# Binding around a histidine on a PPOX class oxidoreductase

A histidine stands out in this site on the target, a PPOX class F420-dependent oxidoreductase. Its ring can both form hydrogen bonds and lie against nonpolar groups, and it sits in a helix between a valine-rich patch and a proline-rich loop. The binder is a 79-residue miniprotein that presents a β-sheet to this surface. All structures and binding changes here come from a computational model that evaluates predicted interfaces, not from measurement.

Target sequence: MSVIPASHLDLLERPLFGHLATLRPDGTPQVNPVWYRWDGELLWFTTTTTRFEYRNLKGNPNAALSVNDPERPYRYLEVRGTVERIEEDHDAVGFVALAHRYDPEFPPPGDAPDRMVVGIRPHHTSCQ

Starting binder: SKVSVTRGKGYTRWRIEIIDKKGRRVKVVITKIGNSVILTYRKDGKQEVEVFKIDSKSFKKFLKENPEFREVEKYLKQS

Predicted starting complex, target first:
Amino acid sequence: MSVIPASHLDLLERPLFGHLATLRPDGTPQVNPVWYRWDGELLWFTTTTTRFEYRNLKGNPNAALSVNDPERPYRYLEVRGTVERIEEDHDAVGFVALAHRYDPEFPPPGDAPDRMVVGIRPHHTSCQ
Amino acid sequence: SKVSVTRGKGYTRWRIEIIDKKGRRVKVVITKIGNSVILTYRKDGKQEVEVFKIDSKSFKKFLKENPEFREVEKYLKQS
């Protein structure tokens, strides 16, 4: 049984911006926007080894992502889960594939040697 | 003409136009990074992103099943 409600699955399939919440080493929250992709099991995003969200998730794998429907302002999906996969992306292929959901002209990044792709397994959701 | 090329650090990108199985014009963005190719195009109102290793069986199968994309190989061989 999928934790993603069928009524809101479109919010994971559309190229929207997710607000990713992570926990800092002192337990306080940090939130930033990300590109994401849903593969049917994991929510994927890209980051670098130098960014706070990467370091936060290495220390605490708990994460949440909130996505609003830009056309229906009260409609949203929140996904809460844990990091299950962290993979190197030093050729930036994963970055470009993610970016192309949003902008097919987006160039490969200048920080490719530090690039990672992160997969979050959902455990709980809430929606309206 | 209908093809434009961008050459950057570690990648080459072509923008081509193909005719799909229904006779519709489809813009395809081809990005080559090393031995990988990323194809970005719209199908039925959705943006599709396909990733292949250039010498893989999955890429060969994709081209066999989608002959409208066979032109892609021409650009990959030139680079």
């Amino acid at each position: 049984m999928s934790v993603i409600p069928a009524s809101h699955l479109d919010l994971l399939e559309r190229p929207l911006f997710g607000h990713l919440a992570t926990l800092r080493p002192d337990g306080t929250p940090q939130v930033n926007p990300v590109w994401y992709r849903w593969d049917g099991e994991l929510l994927w995003f890209t980051t670098t080894t130098t960014r706070f969200e990467y370091r936060n998730l290495k220390g605490n794998p708990n994460a949440a992502l909130s996505v609003n429907d830009p056309e229906r302002p009260y409609r949203y999906l929140e996904v809460r889960g844990t990091v299950e996969r962290i993979e190197e992306d030093h050729d930036a292929v994963g970055f470009v594939a993610l970016a192309h959901r949003y902008d097919p002209e987006f160039p490969p990044p200048g920080d490719a040697p530090d690039r990672m792709v992160v997969g979050i397994r959902p455990h709980h959701t809430s929606c309206q | 003409s209908k093809v434009s090329v961008t050459r950057g650090k570690g990648y080459t990108r072509w923008r081509i136009e193909i005719i799909d199985k229904k006779g519709r014009r489809v813009k395809v963005v081809i990005t080559k990074i090393g031995n990988s190719v990323i194809l970005t195009y719209r199908k039925d109102g959705k943006q599709e992103v396909e990733v292949f290793k250039i010498d893989s069986k999955s890429f060969k199968k994709f081209l066999k099943e989608n002959p409208e994309f066979r032109e892609v190989e021409k650009y990959l061989k030139q680079s």

The histidine is H100. Target residues V93, V96 and A97 form the nonpolar patch, D91 lies just before it, and the loop carries P104, E105, P107 and P108. Residue numbers above 90 always belong to the target, and lower ones to the binder unless stated. Each candidate is built on and compared with the parent, the best design so far.

## Strands 2 to 4 and the target helix

The first candidate, R13K+I33A, is a far poorer predicted binder than the starting design. In the parent, R13 on strand 2 hydrogen bonds to H100 and the backbone of E105 and F106, while I33 on strand 3 rests against D91, V93 and V96. The candidate cannot be placed reliably on the target. Lysine lacks arginine's broad fan of hydrogen bond donors, and alanine gives up most of isoleucine's nonpolar surface, so either could be responsible.

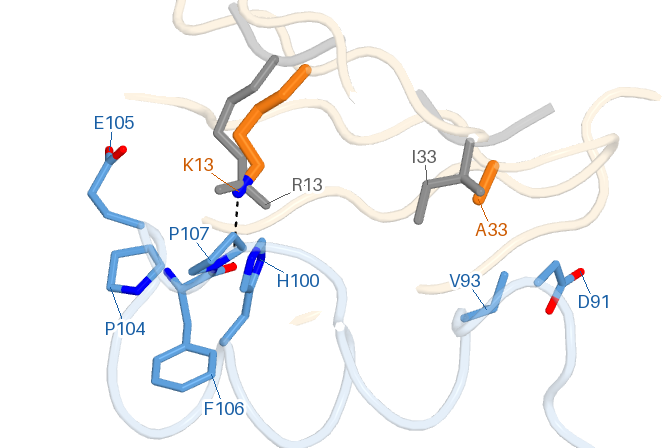
R13K+I33A near target D91, V93, H100 and P104 to P107, with old side chains in gray, new ones in orange and target residues in blue. Each close-up shows one of several predicted models, with close polar atoms joined by dashes; the text goes by what most predictions agree on, which may be fewer bonds.

With S36M+I38F, predicted binding is much weaker. Both positions lie on strand 4, where S36 meets V93 and I38 covers V93 and V96. No dependable bound structure emerges. Both new side chains are nonpolar, like the patch, but both are larger, and they may crowd the sheet away from the helix.

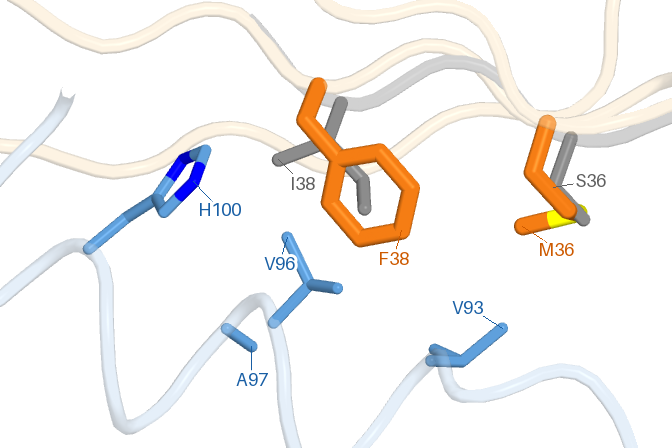
S36M+I38F beside target V93, V96, A97 and H100.

## The flanks near E105 and D91

R15I+G34K gives stronger predicted binding. On strand 2, I15 still lies against E105 but cannot make the salt bridge that R15 did, and K27 supplies one instead. In a binder loop, K34 reaches D91, where glycine had no lasting contact. Meanwhile R13 loses its hydrogen bonds to H100 and F106, and I33 leaves V96.

Isoleucine suits a β-strand and lysine suits an acidic neighbor, so either replacement could explain the gain. Both are carried forward in the new parent.

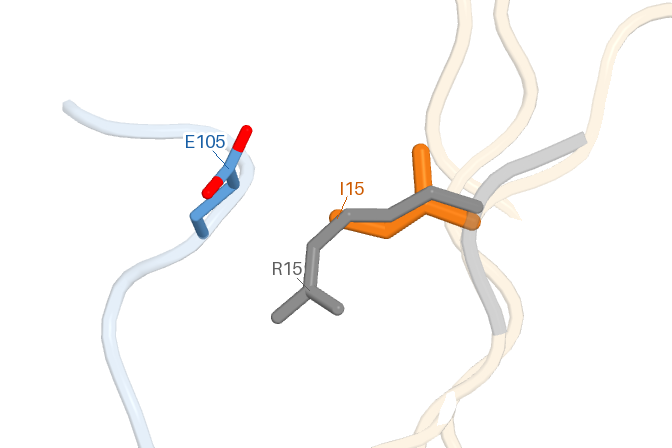
R15I next to target E105.

R42V leaves predicted binding essentially unchanged. Neither arginine nor valine at this strand 4 position holds a contact with the target, which probably explains the tolerance. The parent keeps R42.

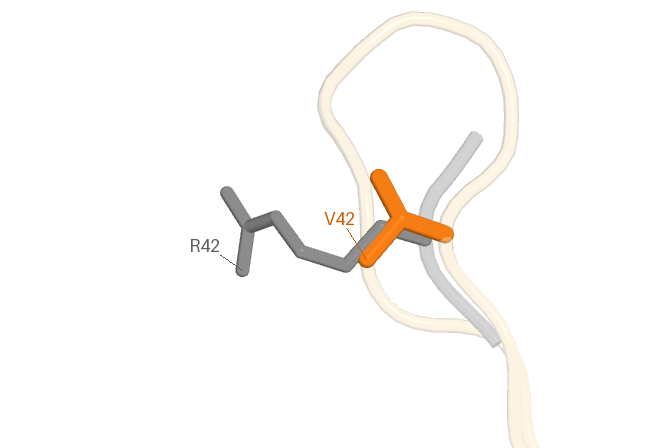
R42V, with no target residue near enough to be drawn.

K27Q is about as good a predicted binder as the parent. Glutamine on strand 3 gives up the salt bridge to E105 and makes no persistent contact in its place. The ion pair therefore seems to contribute little, as is common when water competes for surface charges. K27 stays.

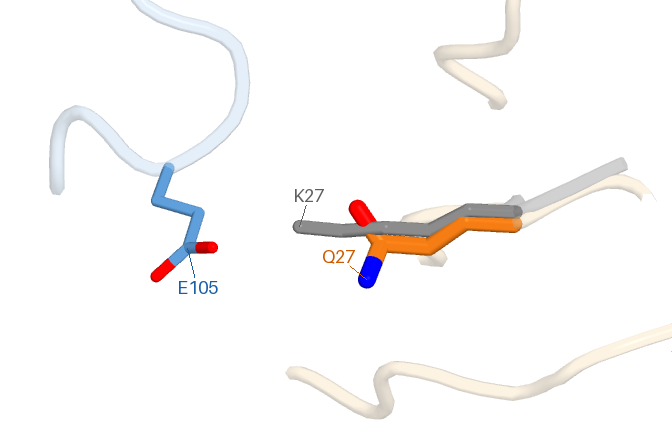
K27Q and target E105.

## The sheet across V93, A97 and H100

Predicted binding is far weaker for I33A+V49I. The parent's I33 touches D91 and V93, and V49 on strand 5 sits against A97 and H100. The model finds no convincing placement for the candidate. Alanine may leave a gap while isoleucine overfills a snug space. I33A has now appeared in two large losses, which casts suspicion on it without isolating it.

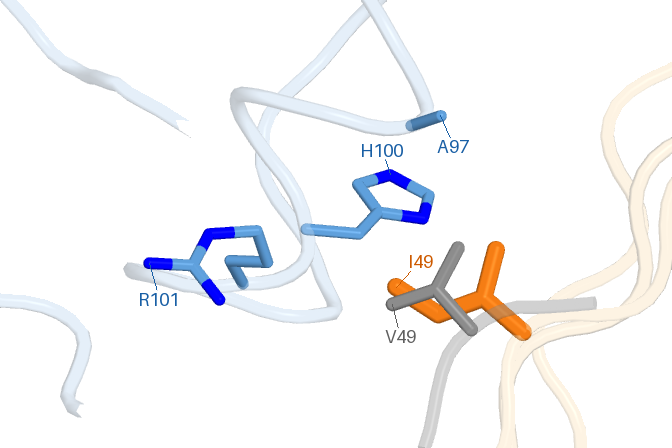
V49I facing target A97, H100 and R101.

T12L+S36N makes no appreciable difference to predicted binding. Position 12 on strand 2 stays out of contact, and N36 meets V93 just as serine did. A modestly larger polar residue apparently fits at this edge of the patch. Neither replacement is kept.

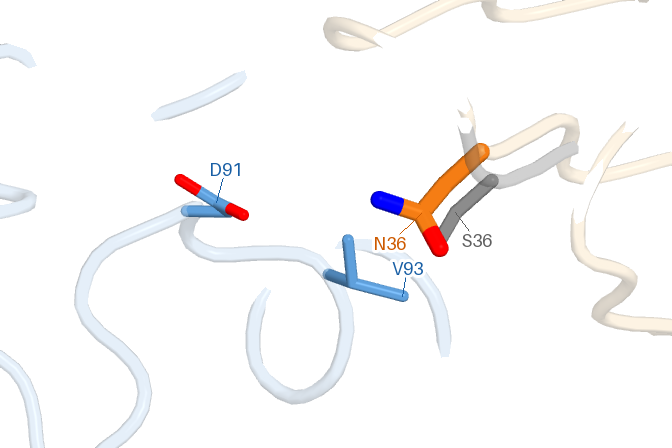
S36N near target D91 and V93.

The candidate V29E+Q47K is a much poorer predicted binder. V29 on strand 3 only grazes H100, P104 and E105, whereas Q47 on strand 5 hydrogen bonds to the H100 backbone and leans on P104. The candidate's binding arrangement is uncertain. Glutamate would bring negative charge close to E105, and lysine may not reproduce the geometry of glutamine's amide.

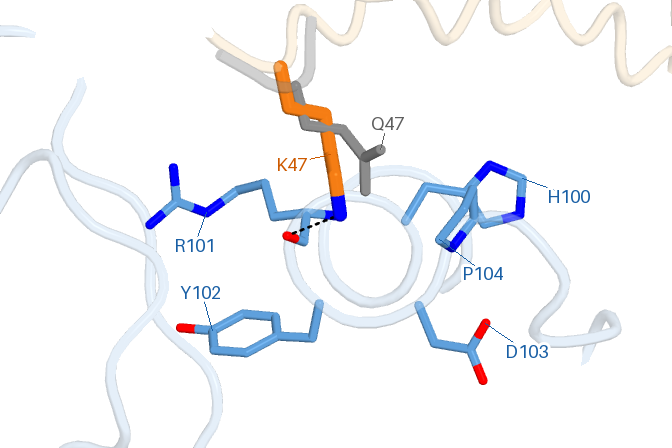
Q47K alongside the target stretch from H100 to P104.

For I38M+V51I, predicted binding is again much weaker. I38 covers V93 and V96 in the parent, and V51 on strand 5 just brushes V93 and A97. No trustworthy complex is obtained. The replacements preserve nonpolar character, so shape is the likelier issue: methionine is longer and more flexible than isoleucine, and position 51 gains bulk nearby.

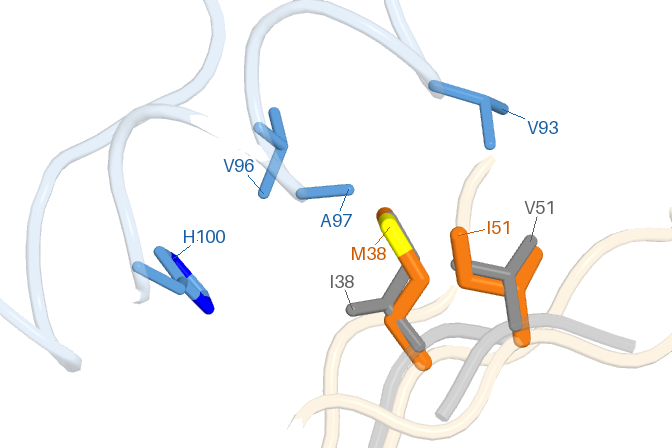
I38M+V51I opposite target V93, V96, A97 and H100.

K9H+T31E also makes a far poorer predicted binder. K9, in a loop, has no consistent partner in this parent, and T31 on strand 3 lies at the fringe of V96, H100 and P108. The candidate has no well-defined position on the target. Burying a glutamate among those residues could be costly, although a contribution from K9H cannot be excluded.

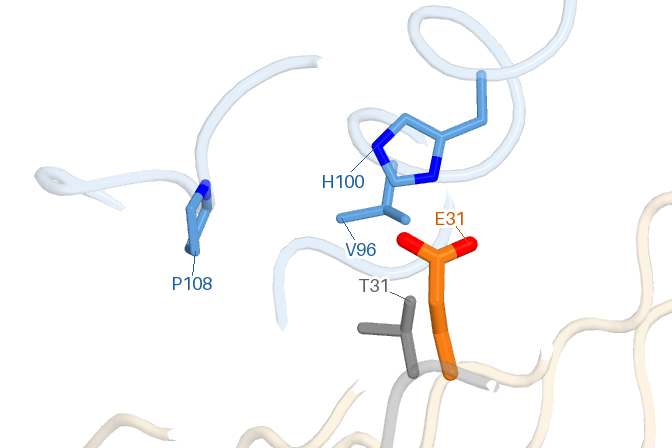
T31E among target V96, H100 and P108.

## The proline-rich loop and its neighbors

Y11W is a better predicted binder. Tyrosine on strand 2 lay against P108, while tryptophan spans P107 and P108 and hydrogen bonds to the P108 backbone. T31 and I33 now touch P108 as well.

Proline rings stack well on aromatic faces, and the indole offers both a wider face and an NH donor. Because this replacement comes alone, the gain can be assigned to it. W11 joins I15 and K34 in the parent.

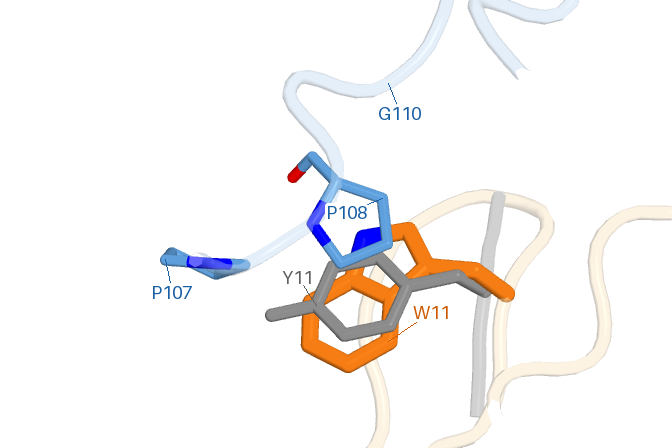
Y11W beside target P107, P108 and G110.

With I33V+S36L, predicted binding becomes far weaker. The parent's I33 now links D91, V93 and P108, with S36 beside V93. The model cannot settle on a complex for the candidate. Valine may be too short to bridge helix and loop, or leucine too bulky where serine and asparagine fit.

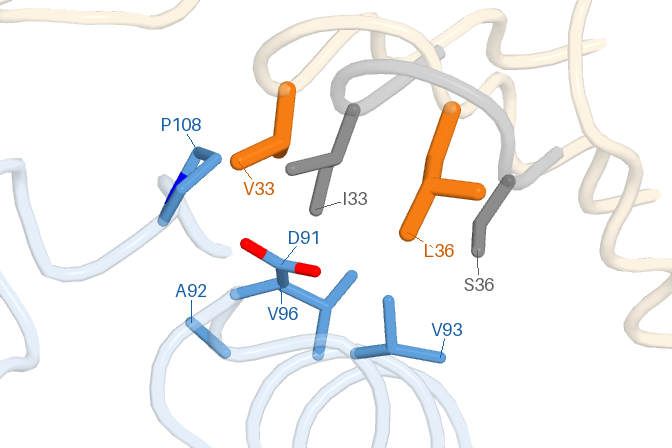
I33V+S36L near target D91, A92, V93, V96 and P108.

R13W+Q47P yields weaker predicted binding. W13 trades arginine's hydrogen bond to the E105 backbone for contact with E105, P107 and P108. P47 loses glutamine's hold on H100 and P104 and touches the target's P15 instead. V49 gains R101, but W11 loses P107, and T31 and I33 lose P108.

The second tryptophan may compete with the first for the prolines. Proline also lacks the backbone NH used in strand pairing, so it may distort strand 5.

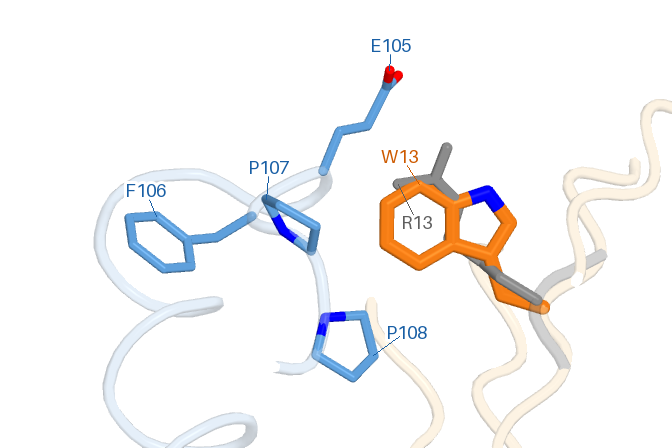
R13W against target E105, F106, P107 and P108.

R13E+V49N is a far poorer predicted binder. E13 loses the hydrogen bond to the E105 backbone and only skims H100 and the loop. N49 hydrogen bonds to the A97 backbone but gives up valine's close fit against A97 and H100, and Q47 slips off P104. Glutamate cannot donate a hydrogen bond as arginine does and may be repelled by E105, while asparagine's new bond may not repay the lost nonpolar contact.

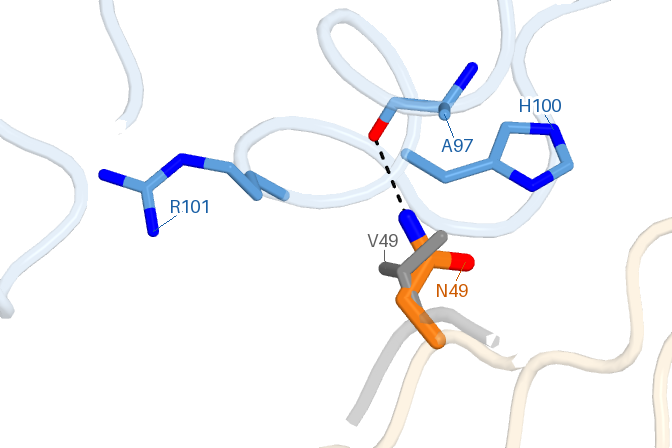
V49N next to target A97, H100 and R101.

## The central strand and the periphery

Predicted binding is weaker with T40D. On strand 4, threonine hydrogen bonds to H100 and nestles against both H100 and P104. Aspartate retains the H100 interactions but loses P104. R13 regains its bonds to H100 and F106 and leans on E105, yet Q47 leaves P104, W11 leaves P107 and T31 leaves P108.

A hydrogen bond to the histidine is thus not enough. Threonine's methyl group and lack of charge probably suit this proline-lined spot better than a carboxylate.

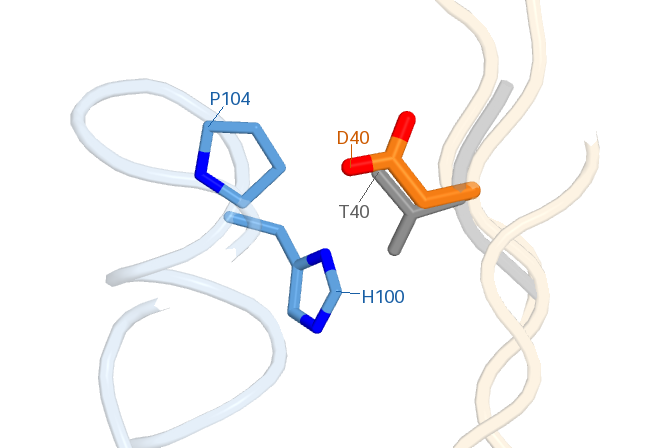
T40D with target H100 and P104.

I38V produces about the same predicted binding. Valine keeps contact with V96 and lets go of V93. A slightly smaller β-branched residue seems sufficient here, whereas phenylalanine and methionine each appeared in a much weaker pair. The parent retains I38.

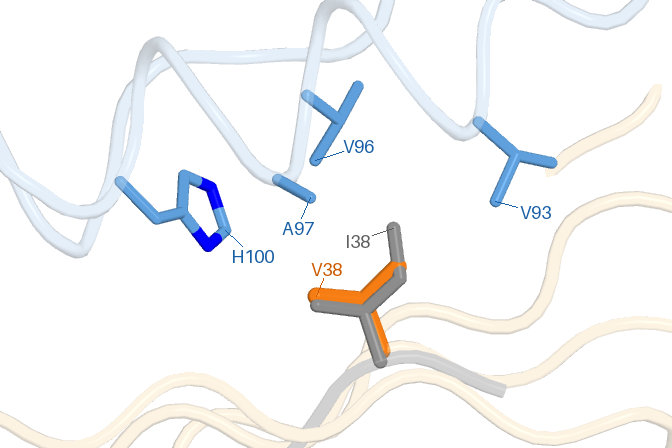
I38V opposite target V93, V96, A97 and H100.

R70E has no clear effect on predicted binding. The position is on the binder's second helix, and neither side chain engages the target, so the charge reversal probably falls too far away to matter. It is not adopted.

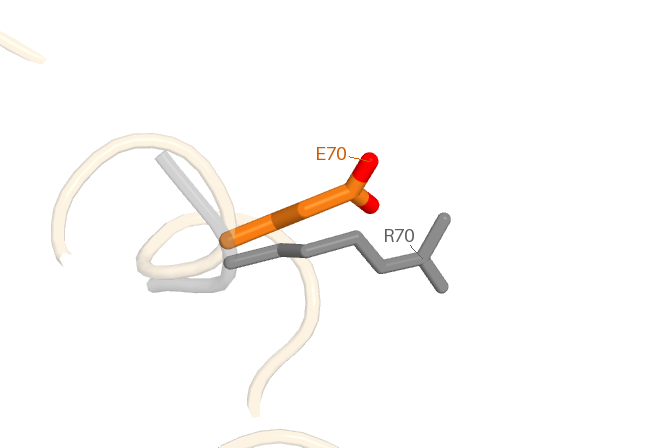
R70E, with no target residue within drawing range.

The pair W11E+T40N gives a much poorer predicted binder. It removes the indole that covers P107 and P108 and bonds to the loop backbone, along with the threonine that fits against H100 and P104. The candidate cannot be positioned with confidence. Glutamate is a poor substitute for a ring on proline, and asparagine lacks threonine's methyl group, so both may contribute.

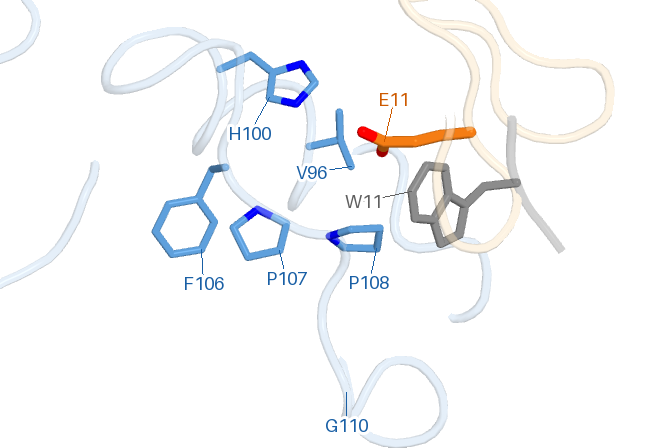
W11E near target V96, H100, F106, P107, P108 and G110.

Under K61R, predicted binding holds about level. This replacement on the binder's first helix preserves the charge, and neither residue has a stable target contact. K61 remains.

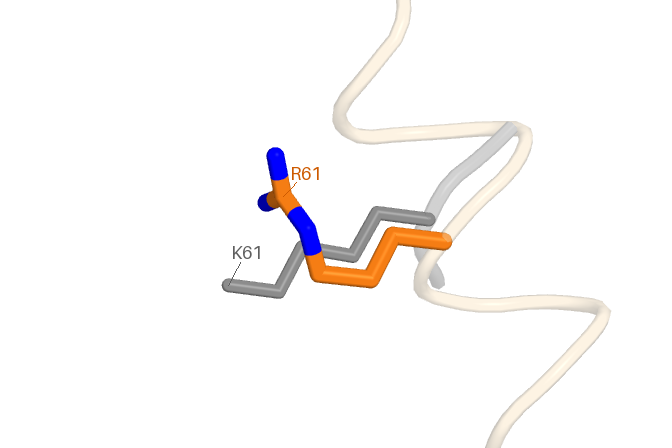
K61R, with no target residue close enough to show.

## The assembled interface

The best design carries Y11W+R15I+G34K. It is a far better predicted binder than the starting design, and its interface is modelled with confidence. That model also shows salt bridges from K9 to D111 and from K34 to D91, neither tested in isolation.

Final binder: SKVSVTRGKGWTRWIIEIIDKKGRRVKVVITKIKNSVILTYRKDGKQEVEVFKIDSKSFKKFLKENPEFREVEKYLKQS

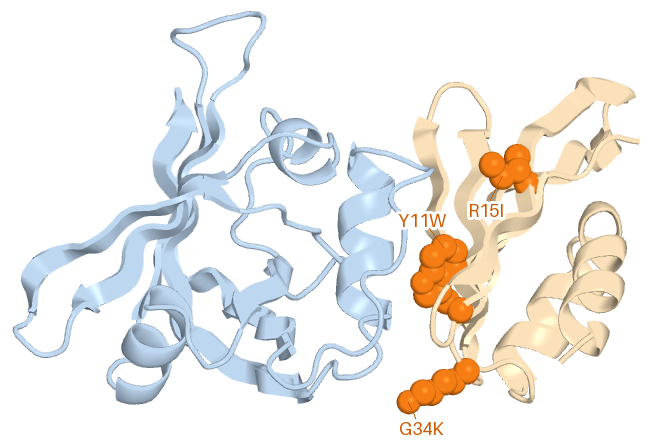
The whole final complex, with the target in pale blue, the binder in pale orange and side chains that differ from the start as orange spheres.

## What this target wants

The predictions favor a broad aromatic residue at binder position 11, where tryptophan covers target P107 and P108 and bonds to the backbone. Near H100 and P104, they favor the small, neutral T40 over aspartate. R13 and Q47 supply hydrogen bonds to the target backbone and appear worth preserving, although they were only ever changed in pairs.

Over the target helix, the preference is for closely fitting, branched nonpolar residues: isoleucine at 33, isoleucine or valine at 38, and valine at 49, with serine or asparagine at 36. Of these, only position 38 was varied alone. On the flanks, I15 and K34 are favored together, while the salt bridge from K27 to E105 appears dispensable.

The predictions argue against shortening I33, adding bulky nonpolar groups at 36 or 38, and placing acidic residues at 11, 13, 29, 31 or 40. Apart from T40D, these cautions rest on paired replacements. The changes tried at positions 12, 42, 61 and 70, which make no lasting contact with the target, leave predicted binding much as it was.